Substitutions in a Helical Minibinder Against Head Decoration Protein

The binder covered a largely helical surface of head decoration protein, where a short helix presents leucine, alanine and tyrosine side chains beside a lysine and an arginine. Neighbouring loops supply a polar rim. The binder, an 81-residue miniprotein, lay against this surface with its first two helices.

Target sequence: MAEITRDINYTTENELVIGVDAKTSNVLPTTATAYKRGDVVVVDGATNVATHPETATGYHAIIAQDVSVEQATSHAASGIEIPVYVGGEFNAFECSVNGTKLDKAGRLLARAYATNAGLSLTLKLPAGIEDK

Starting binder sequence: SDLFQKYAKPIQRFFKSADELLEKEGISDDEIERLFDKIISILFKRMDKEAKKIENSGDDEAVQKFLDKEAEKIVKEVLNQ

Predicted complex (target, then binder):
Amino acid sequence: MAEITRDINYTTENELVIGVDAKTSNVLPTTATAYKRGDVVVVDGATNVATHPETATGYHAIIAQDVSVEQATSHAASGIEIPVYVGGEFNAFECSVNGTKLDKAGRLLARAYATNAGLSLTLKLPAGIEDK
Amino acid sequence: SDLFQKYAKPIQRFFKSADELLEKEGISDDEIERLFDKIISILFKRMDKEAKKIENSGDDEAVQKFLDKEAEKIVKEVLNQ
């Protein structure tokens, strides 16, 4: 587990990560916002700073663990990165934009974007999970 | 690909409409997921060919109307395969 940031907490009702092939990276948070595990985020290629998109498009990564507003602000000031996923298969029911879980249309949008953009992220809609 | 960001809301409406049409046809949630892979592929191809042409003409309203109406066409096409 030394090569990646691992999720060592027990899982919620539905797992975010599907399978064993998740690939991690690190990004800088910005101030004055929290990040929730499962948030899709836009990563600036020049600064490596992650920001929340308005819709589930344009994103490059998925937040791997909760980061409070206070932690994000401290990390941004100190140049300390937070873990994200940049590859693998993910449960779209556990994905969100800025802490708000995607509805069915949003999950389909997020999936279509990842495919269209050629991301190494695959968002799945596992069978038997009820839409909220 | 930048079309998805520009028209994200109309595309989201398209997926909602397509889902509702499939549910009205009695298609199970599992089958809907598989059909949506085809629907996404068809939408992407049509957006490249027709929405891009309309956008290049400077008619953004026509692109939005195109997307609003495509759900029924694509669902019918997928269901007839």
């Amino acid at each position: 587990m030394a090569e990646i940031t691992r999720d060592i907490n027990y899982t919620t009702e539905n797992e975010l990560v599907i399978g064993v092939d998740a690939k991690t990276s690190n990004v800088l948070p910005t101030t004055a916002t929290a990040y929730k595990r499962g948030d899709v985020v836009v990563v600036d290629g020049a600064t490596n700073v992650a920001t929340h998109p308005e819709t589930a498009t344009g994103y490059h990564a998925i937040i791997a663990q909760d980061v409070s507003v206070e932690q994000a602000t401290s990390h941004a000031a100190s140049g300390i990165e937070i873990p994200v996923y940049v590859g693998g298969e993910f449960n779209a029911f556990e994905c969100s934009v800025n802490g708000t879980k995607l509805d069915k249309a949003g999950r389909l949008l997020a999936r279509a974007y990842a495919t269209n953009a050629g991301l190494s992220l695959t968002l799945k809609l596992p069978a038997g999970i009820e839409d909220k | 690909s930048d079309l998805f960001q520009k028209y994200a809301k109309p595309i989201q409406r398209f997926f909602k409409s397509a889902d509702e049409l499939l549910e009205k046809e009695g298609i199970s949630d599992d089958e809907i997921e598989r059909l949506f892979d085809k629907i996404i592929s068809i939408l992407f191809k049509r957006m490249d060919k027709e929405a891009k042409k309309i956008e290049n003409s400077g008619d953004d309203e026509a692109v939005q109307k195109f997307l609003d109406k495509e759900a029924e066409k694509i669902v019918k096409e997928v269901l007839n395969q």

In the starting model, helix 1 of the binder ran from the target loop at T55–G58, over target L109 and A112, to target K104. Helix 2 lay alongside, reaching target L108, R111, A112 and N116. All structures and binding effects described here, however reasonable they look, were computed rather than measured. Each mutant was made from the best design so far, called the reference, and compared with it. Substitutions always refer to the binder.

1. The mutant carrying F15Y and D37N underperformed the starting design in silico. In the reference, F15 of helix 1 rested on target L108, L109 and A112, while D37 of helix 2 formed a salt bridge with target R111. The mutant could not be placed reliably on the target. Tyrosine brings a hydroxyl into a nonpolar patch and asparagine removes the charge that paired with arginine, so either could have been responsible.

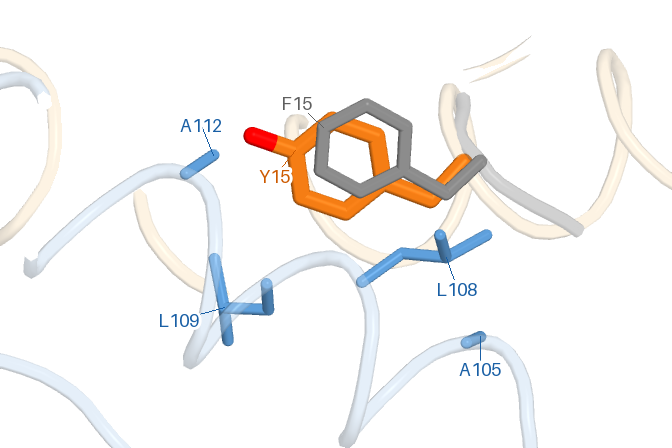
F15Y overlaid on the reference pose near target A105, L108, L109 and A112, with the old side chain gray, the new one orange and target residues blue. The close-ups each come from a single predicted structure, whose polar contacts are dashed; only those that persist from model to model count as bonds in the text.

2. Q5H with E33Y left predicted binding essentially unchanged, and the reference was kept. Histidine lay against target T57 and G58, as glutamine had. In helix 2, tyrosine gave up the salt bridge from E33 to target R111 and its hydrogen bond to the backbone of target L125, but packed against both residues. Binder K9 also gained a salt bridge with target E54. These gains may have offset the losses.

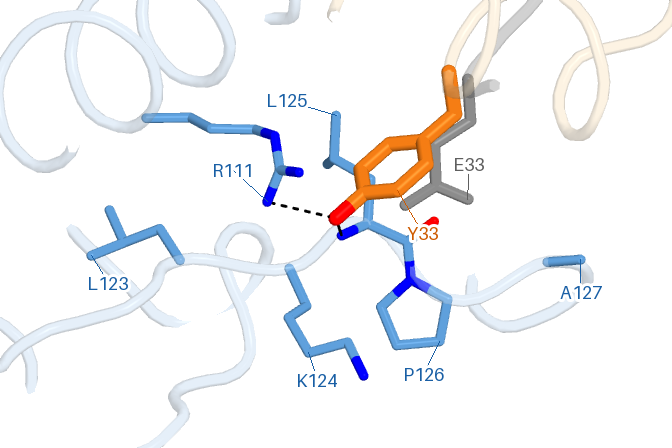
E33Y beside target R111 and the segment from L123 to A127.

3. Predicted binding was weaker for the combination of Q12N, D19H and E23S. Along helix 1, Q12 had covered target A105, G106 and L109, and both D19 and E23 had paired with target K104. The mutant shortened the first side chain and removed the two negative charges. It yielded no dependable pose, and the contributions could not be separated.

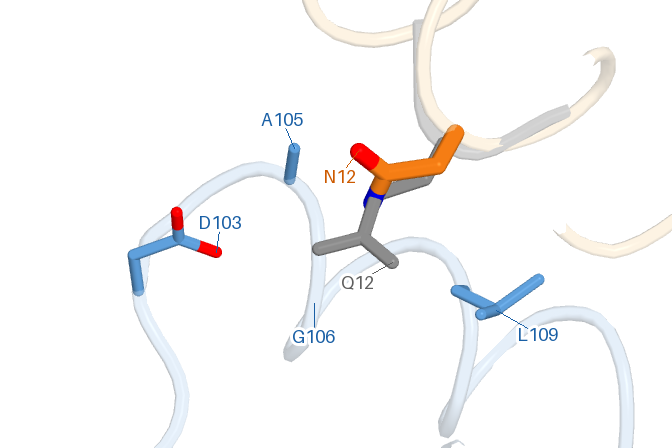
Q12N overlaid on the reference pose near target D103, A105, G106 and L109.

4. F15H, E33D and F44L together had a strongly negative predicted effect, and the binder's position became uncertain. Histidine put a smaller, polar ring where F15 had met the target leucines. Aspartate shortened the side chain that had reached target R111 and L125, and leucine replaced the helix 2 ring that had rested on target N116. Poorer nonpolar packing was a plausible cause, although no substitution was tested alone.

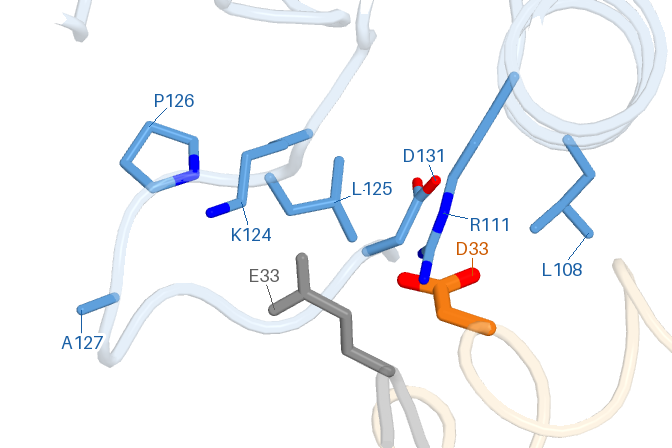
E33D with target L108, R111, K124 to A127 and D131.

5. The mutant with F4Y and E33Q ranked lower and also lacked a well-defined pose. F4, near the start of helix 1, had packed against target A112, Y113 and N116, where an added hydroxyl may have been hard to accommodate. Glutamine could not preserve the salt bridge from position 33 to target R111. However, mutant 2 had lost that bridge at no net cost, which cast some suspicion on F4Y.

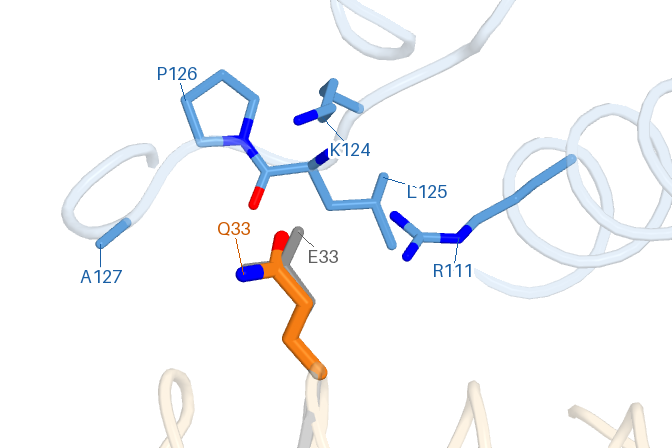
E33Q overlaid on the reference pose near target R111 and K124 to A127.

6. F4M alone outperformed the starting design in silico and became the reference. Methionine retained the packing against target A112 and Y113, though contact with target N116 was not evident in this model. The gain therefore did not come from touching more residues. A flexible nonpolar chain may simply have fitted this site better than a rigid ring.

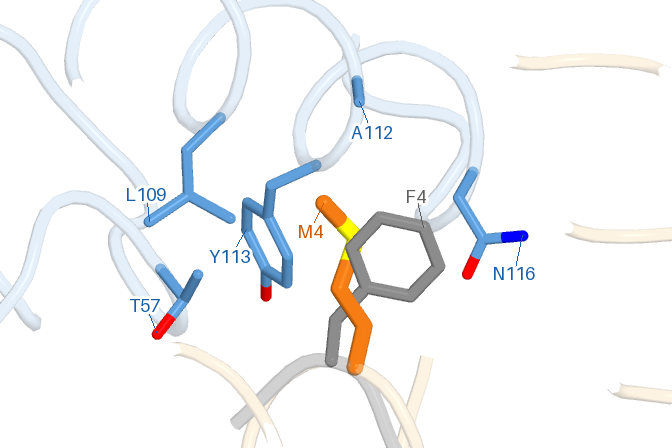
F4M among target T57, L109, A112, Y113 and N116.

7. D30R made no appreciable difference to the ranking and was not retained. The aspartate, in helix 2, had only grazed target A127, and the arginine found no lasting partner. Tolerance of a charge reversal suggested that this peripheral position contributed little in that design.

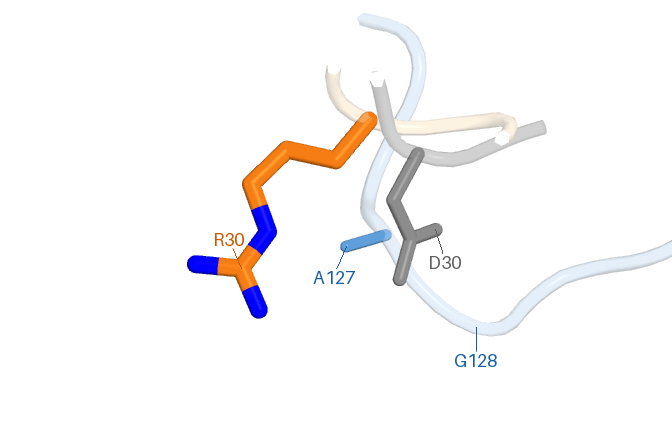
D30R near target A127 and G128.

8. Combining A8G, D30R and E33D was predicted to stabilize the complex, and all three entered the reference. A8 in helix 1 had packed on target T55, whereas glycine only brushed target T55 and L109. R30 again had no steady partner. D33 lost the bonds that glutamate had made to target R111 and L125, keeping only marginal contact with target K104 and R111. Meanwhile, binder Q12 packed against target G106. Removing the methyl group at position 8 may have let helix 1 settle closer, but neither A8G nor E33D was isolated, and the thinner contacts did not themselves explain the gain.

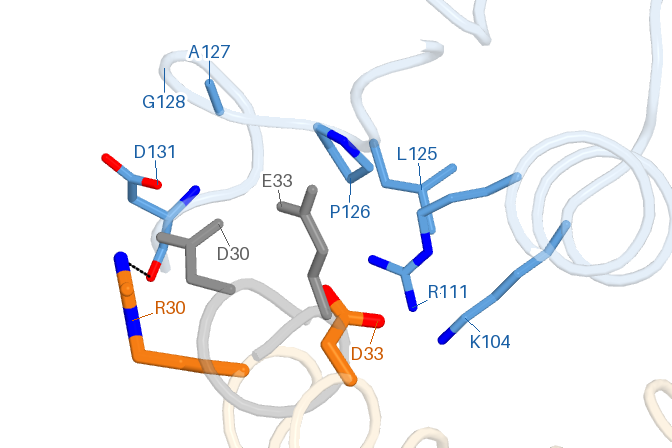
E33D and D30R with target K104, R111, L125 to G128 and D131.

9. Q5R with K16I ranked far below the reference. Arginine kept the contact that Q5 had made with target G58. Isoleucine, further along helix 1, packed on target A105, which lysine had scarcely reached, but binder Q12 lost its contact with target G106. The branched side chain may have disturbed the seating of the helix, although such modest contact changes did not account for so large a decline.

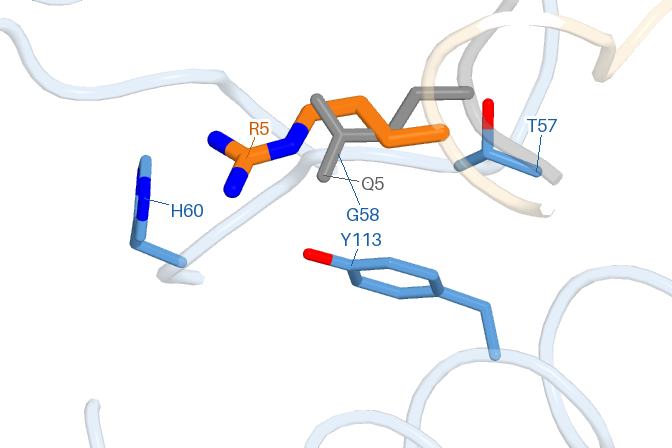
Q5R beside target T57, G58, H60 and Y113.

10. Predicted binding was much weaker with G8P, Q12R and F15W, and no reliable complex emerged. All three lay on the binding face of helix 1. Proline, replacing a glycine close to target T55 and L109, could have distorted the helix. Arginine and tryptophan added bulk where Q12 and F15 had already fitted against target A105, L109 and their neighbours. Any of these might have prevented close approach.

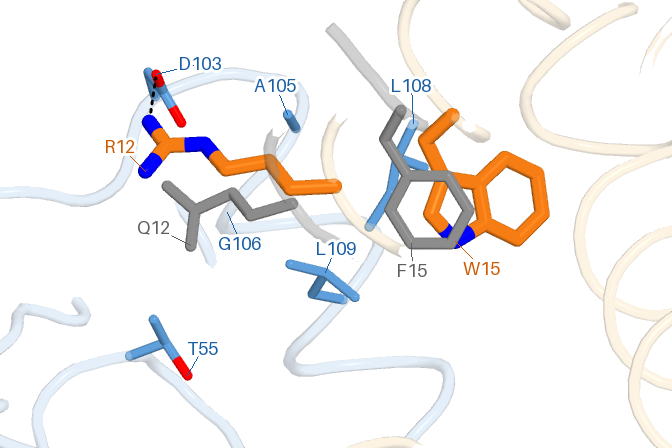
Q12R and F15W with target T55, D103, A105, G106, L108 and L109.

11. The predicted effect of Q5E, F36T and I40L was negative. E5 stayed on target G58 and added packing and a hydrogen bond with target Y113. In helix 2, T36 still touched target L108, and L40 still touched target A112. Keeping the same partners need not preserve the fit: threonine offers much less nonpolar surface than phenylalanine and suits a helix less well. Such losses may have outweighed the new hydrogen bond.

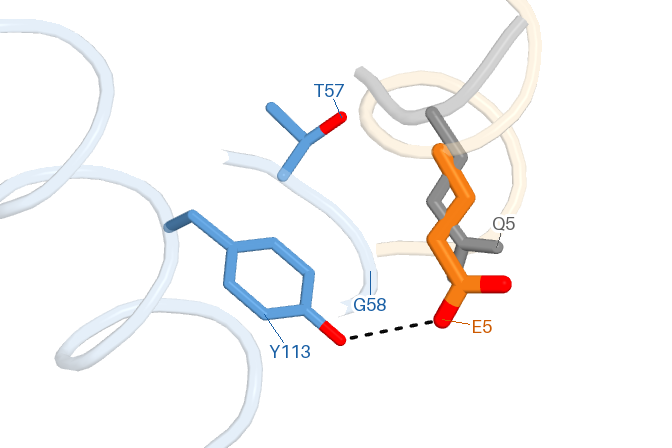
Q5E beside target T57, G58 and Y113.

12. Q12V by itself was predicted to destabilize the complex severely. Glutamine had stretched across target A105, G106 and L109, and with valine the binder no longer adopted a convincing pose. A short, β-branched side chain probably could not cover this shallow surface. Together with mutants 3 and 10, the result suggested that glutamine's particular length and shape mattered.

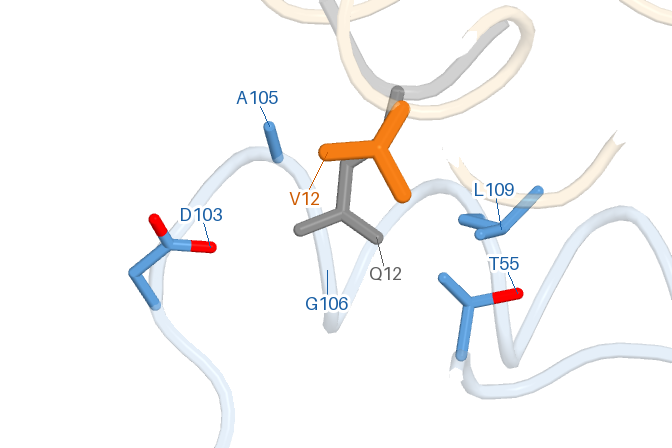
Q12V with target T55, D103, A105, G106 and L109.

13. The M4A and F15L mutant underperformed in silico. In the current reference, M4 packed on target A112, Y113 and N116, but alanine only skimmed target T57 and N116. L15 kept contact with target L108 and L109 and lost target A105. Binder D33 gained a salt bridge with target R111, which apparently did not compensate for shrinking both nonpolar side chains.

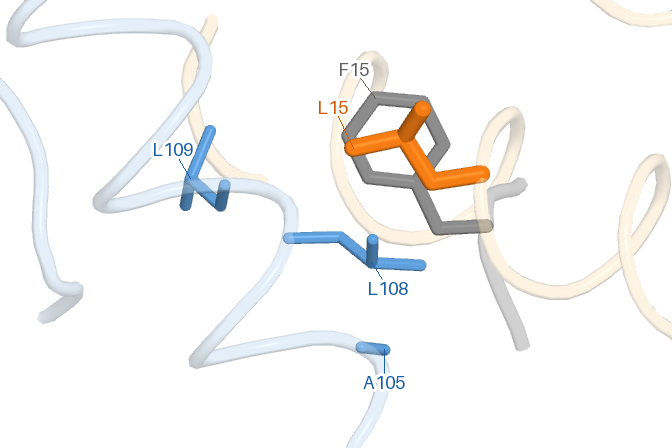
F15L against target A105, L108 and L109.

14. Predicted binding was stronger with Q5P, which became the reference. Proline kept the contact with target G58 and added packing against target Y113. Glutamate had also reached that tyrosine in mutant 11, though its effect was obscured by other substitutions. A compact nonpolar ring plausibly suited this corner, and proline is generally easier to accommodate near the start of a helix than further in, as at position 8.

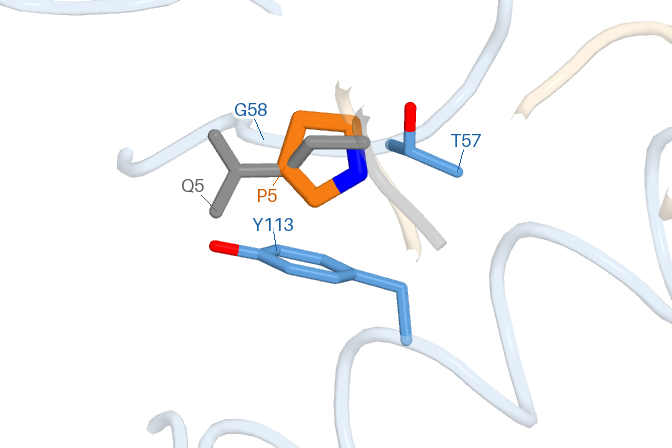
Q5P beside target T57, G58 and Y113.

15. E31K with L35S ranked higher and was carried forward. Neither helix 2 position made persistent contact with the target, before or after substitution, so the contacts offered no explanation. An indirect effect on the binder's charge or helix packing was possible.

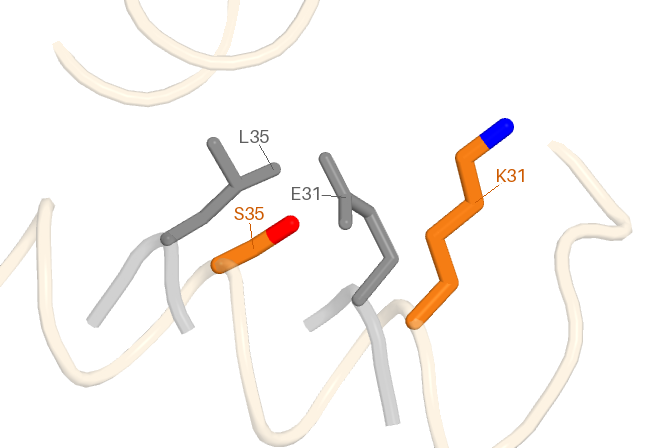
E31K and L35S, with no target residue close enough to be drawn.

16. D19L had a large negative predicted effect and was discarded. Leucine packed on target K104 and A105 but could not replace aspartate's salt bridge with K104. Binder D29 paired with that lysine instead, and binder K16 gained contacts with target D103 and A105. However, binder I11 lost target L109, and binder Q12 lost target A105 and G106. D19 thus appeared to help hold helix 1 in register, consistent with mutant 3, in which it had also been replaced.

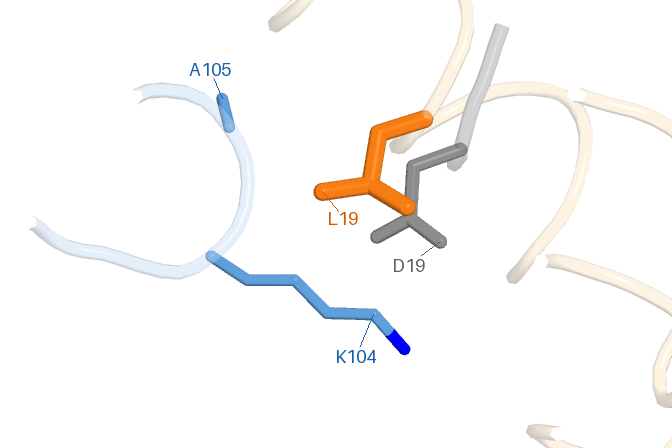
D19L beside target K104 and A105.

The best design overall was mutant 15, carrying F4M, Q5P, A8G, D30R, E31K, E33D and L35S. It ranked far above the starting design, and its interface was predicted with confidence.

Final binder sequence: SDLMPKYGKPIQRFFKSADELLEKEGISDRKIDRSFDKIISILFKRMDKEAKKIENSGDDEAVQKFLDKEAEKIVKEVLNQ

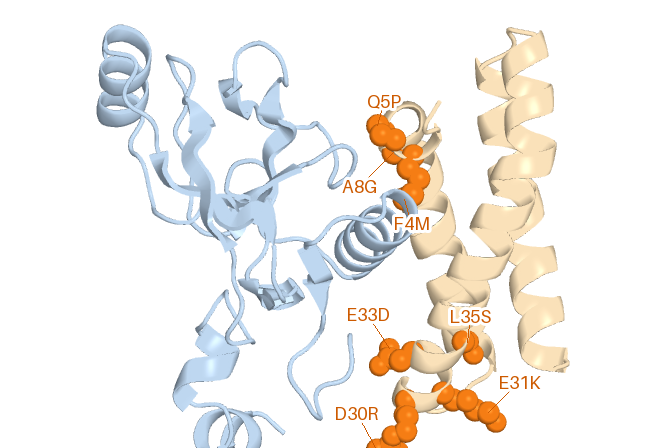
The final complex, with the target pale blue, the binder pale orange and side chains that differ from the start shown as orange spheres.

In this model, binder K9 paired with target E54. R30, previously without a steady partner, formed a salt bridge with target E130, although binder D29 placed a like charge nearby. D33 hydrogen-bonded to the backbone of target D131.

For this target, the predictions favored nonpolar coverage of the exposed helix, flanked by complementary charges. The clearest preferences were methionine at binder position 4 against target A112 and Y113, proline at 5 beside target G58 and Y113, glutamine at 12 across target A105, G106 and L109, and aspartate at 19 facing target K104. Evidence from combined substitutions also supported F15 over the target leucines, F36, I40 and F44 along helix 2, D37 opposite target R111, and a very small residue at 8. I11 added packing on target L109 but was never varied, while positions 30 and 33 appeared more tolerant. The predictions argued against valine at 12 and loss of the acid at 19 and, less directly, against proline at 8 or shrinking the main nonpolar side chains or making them polar.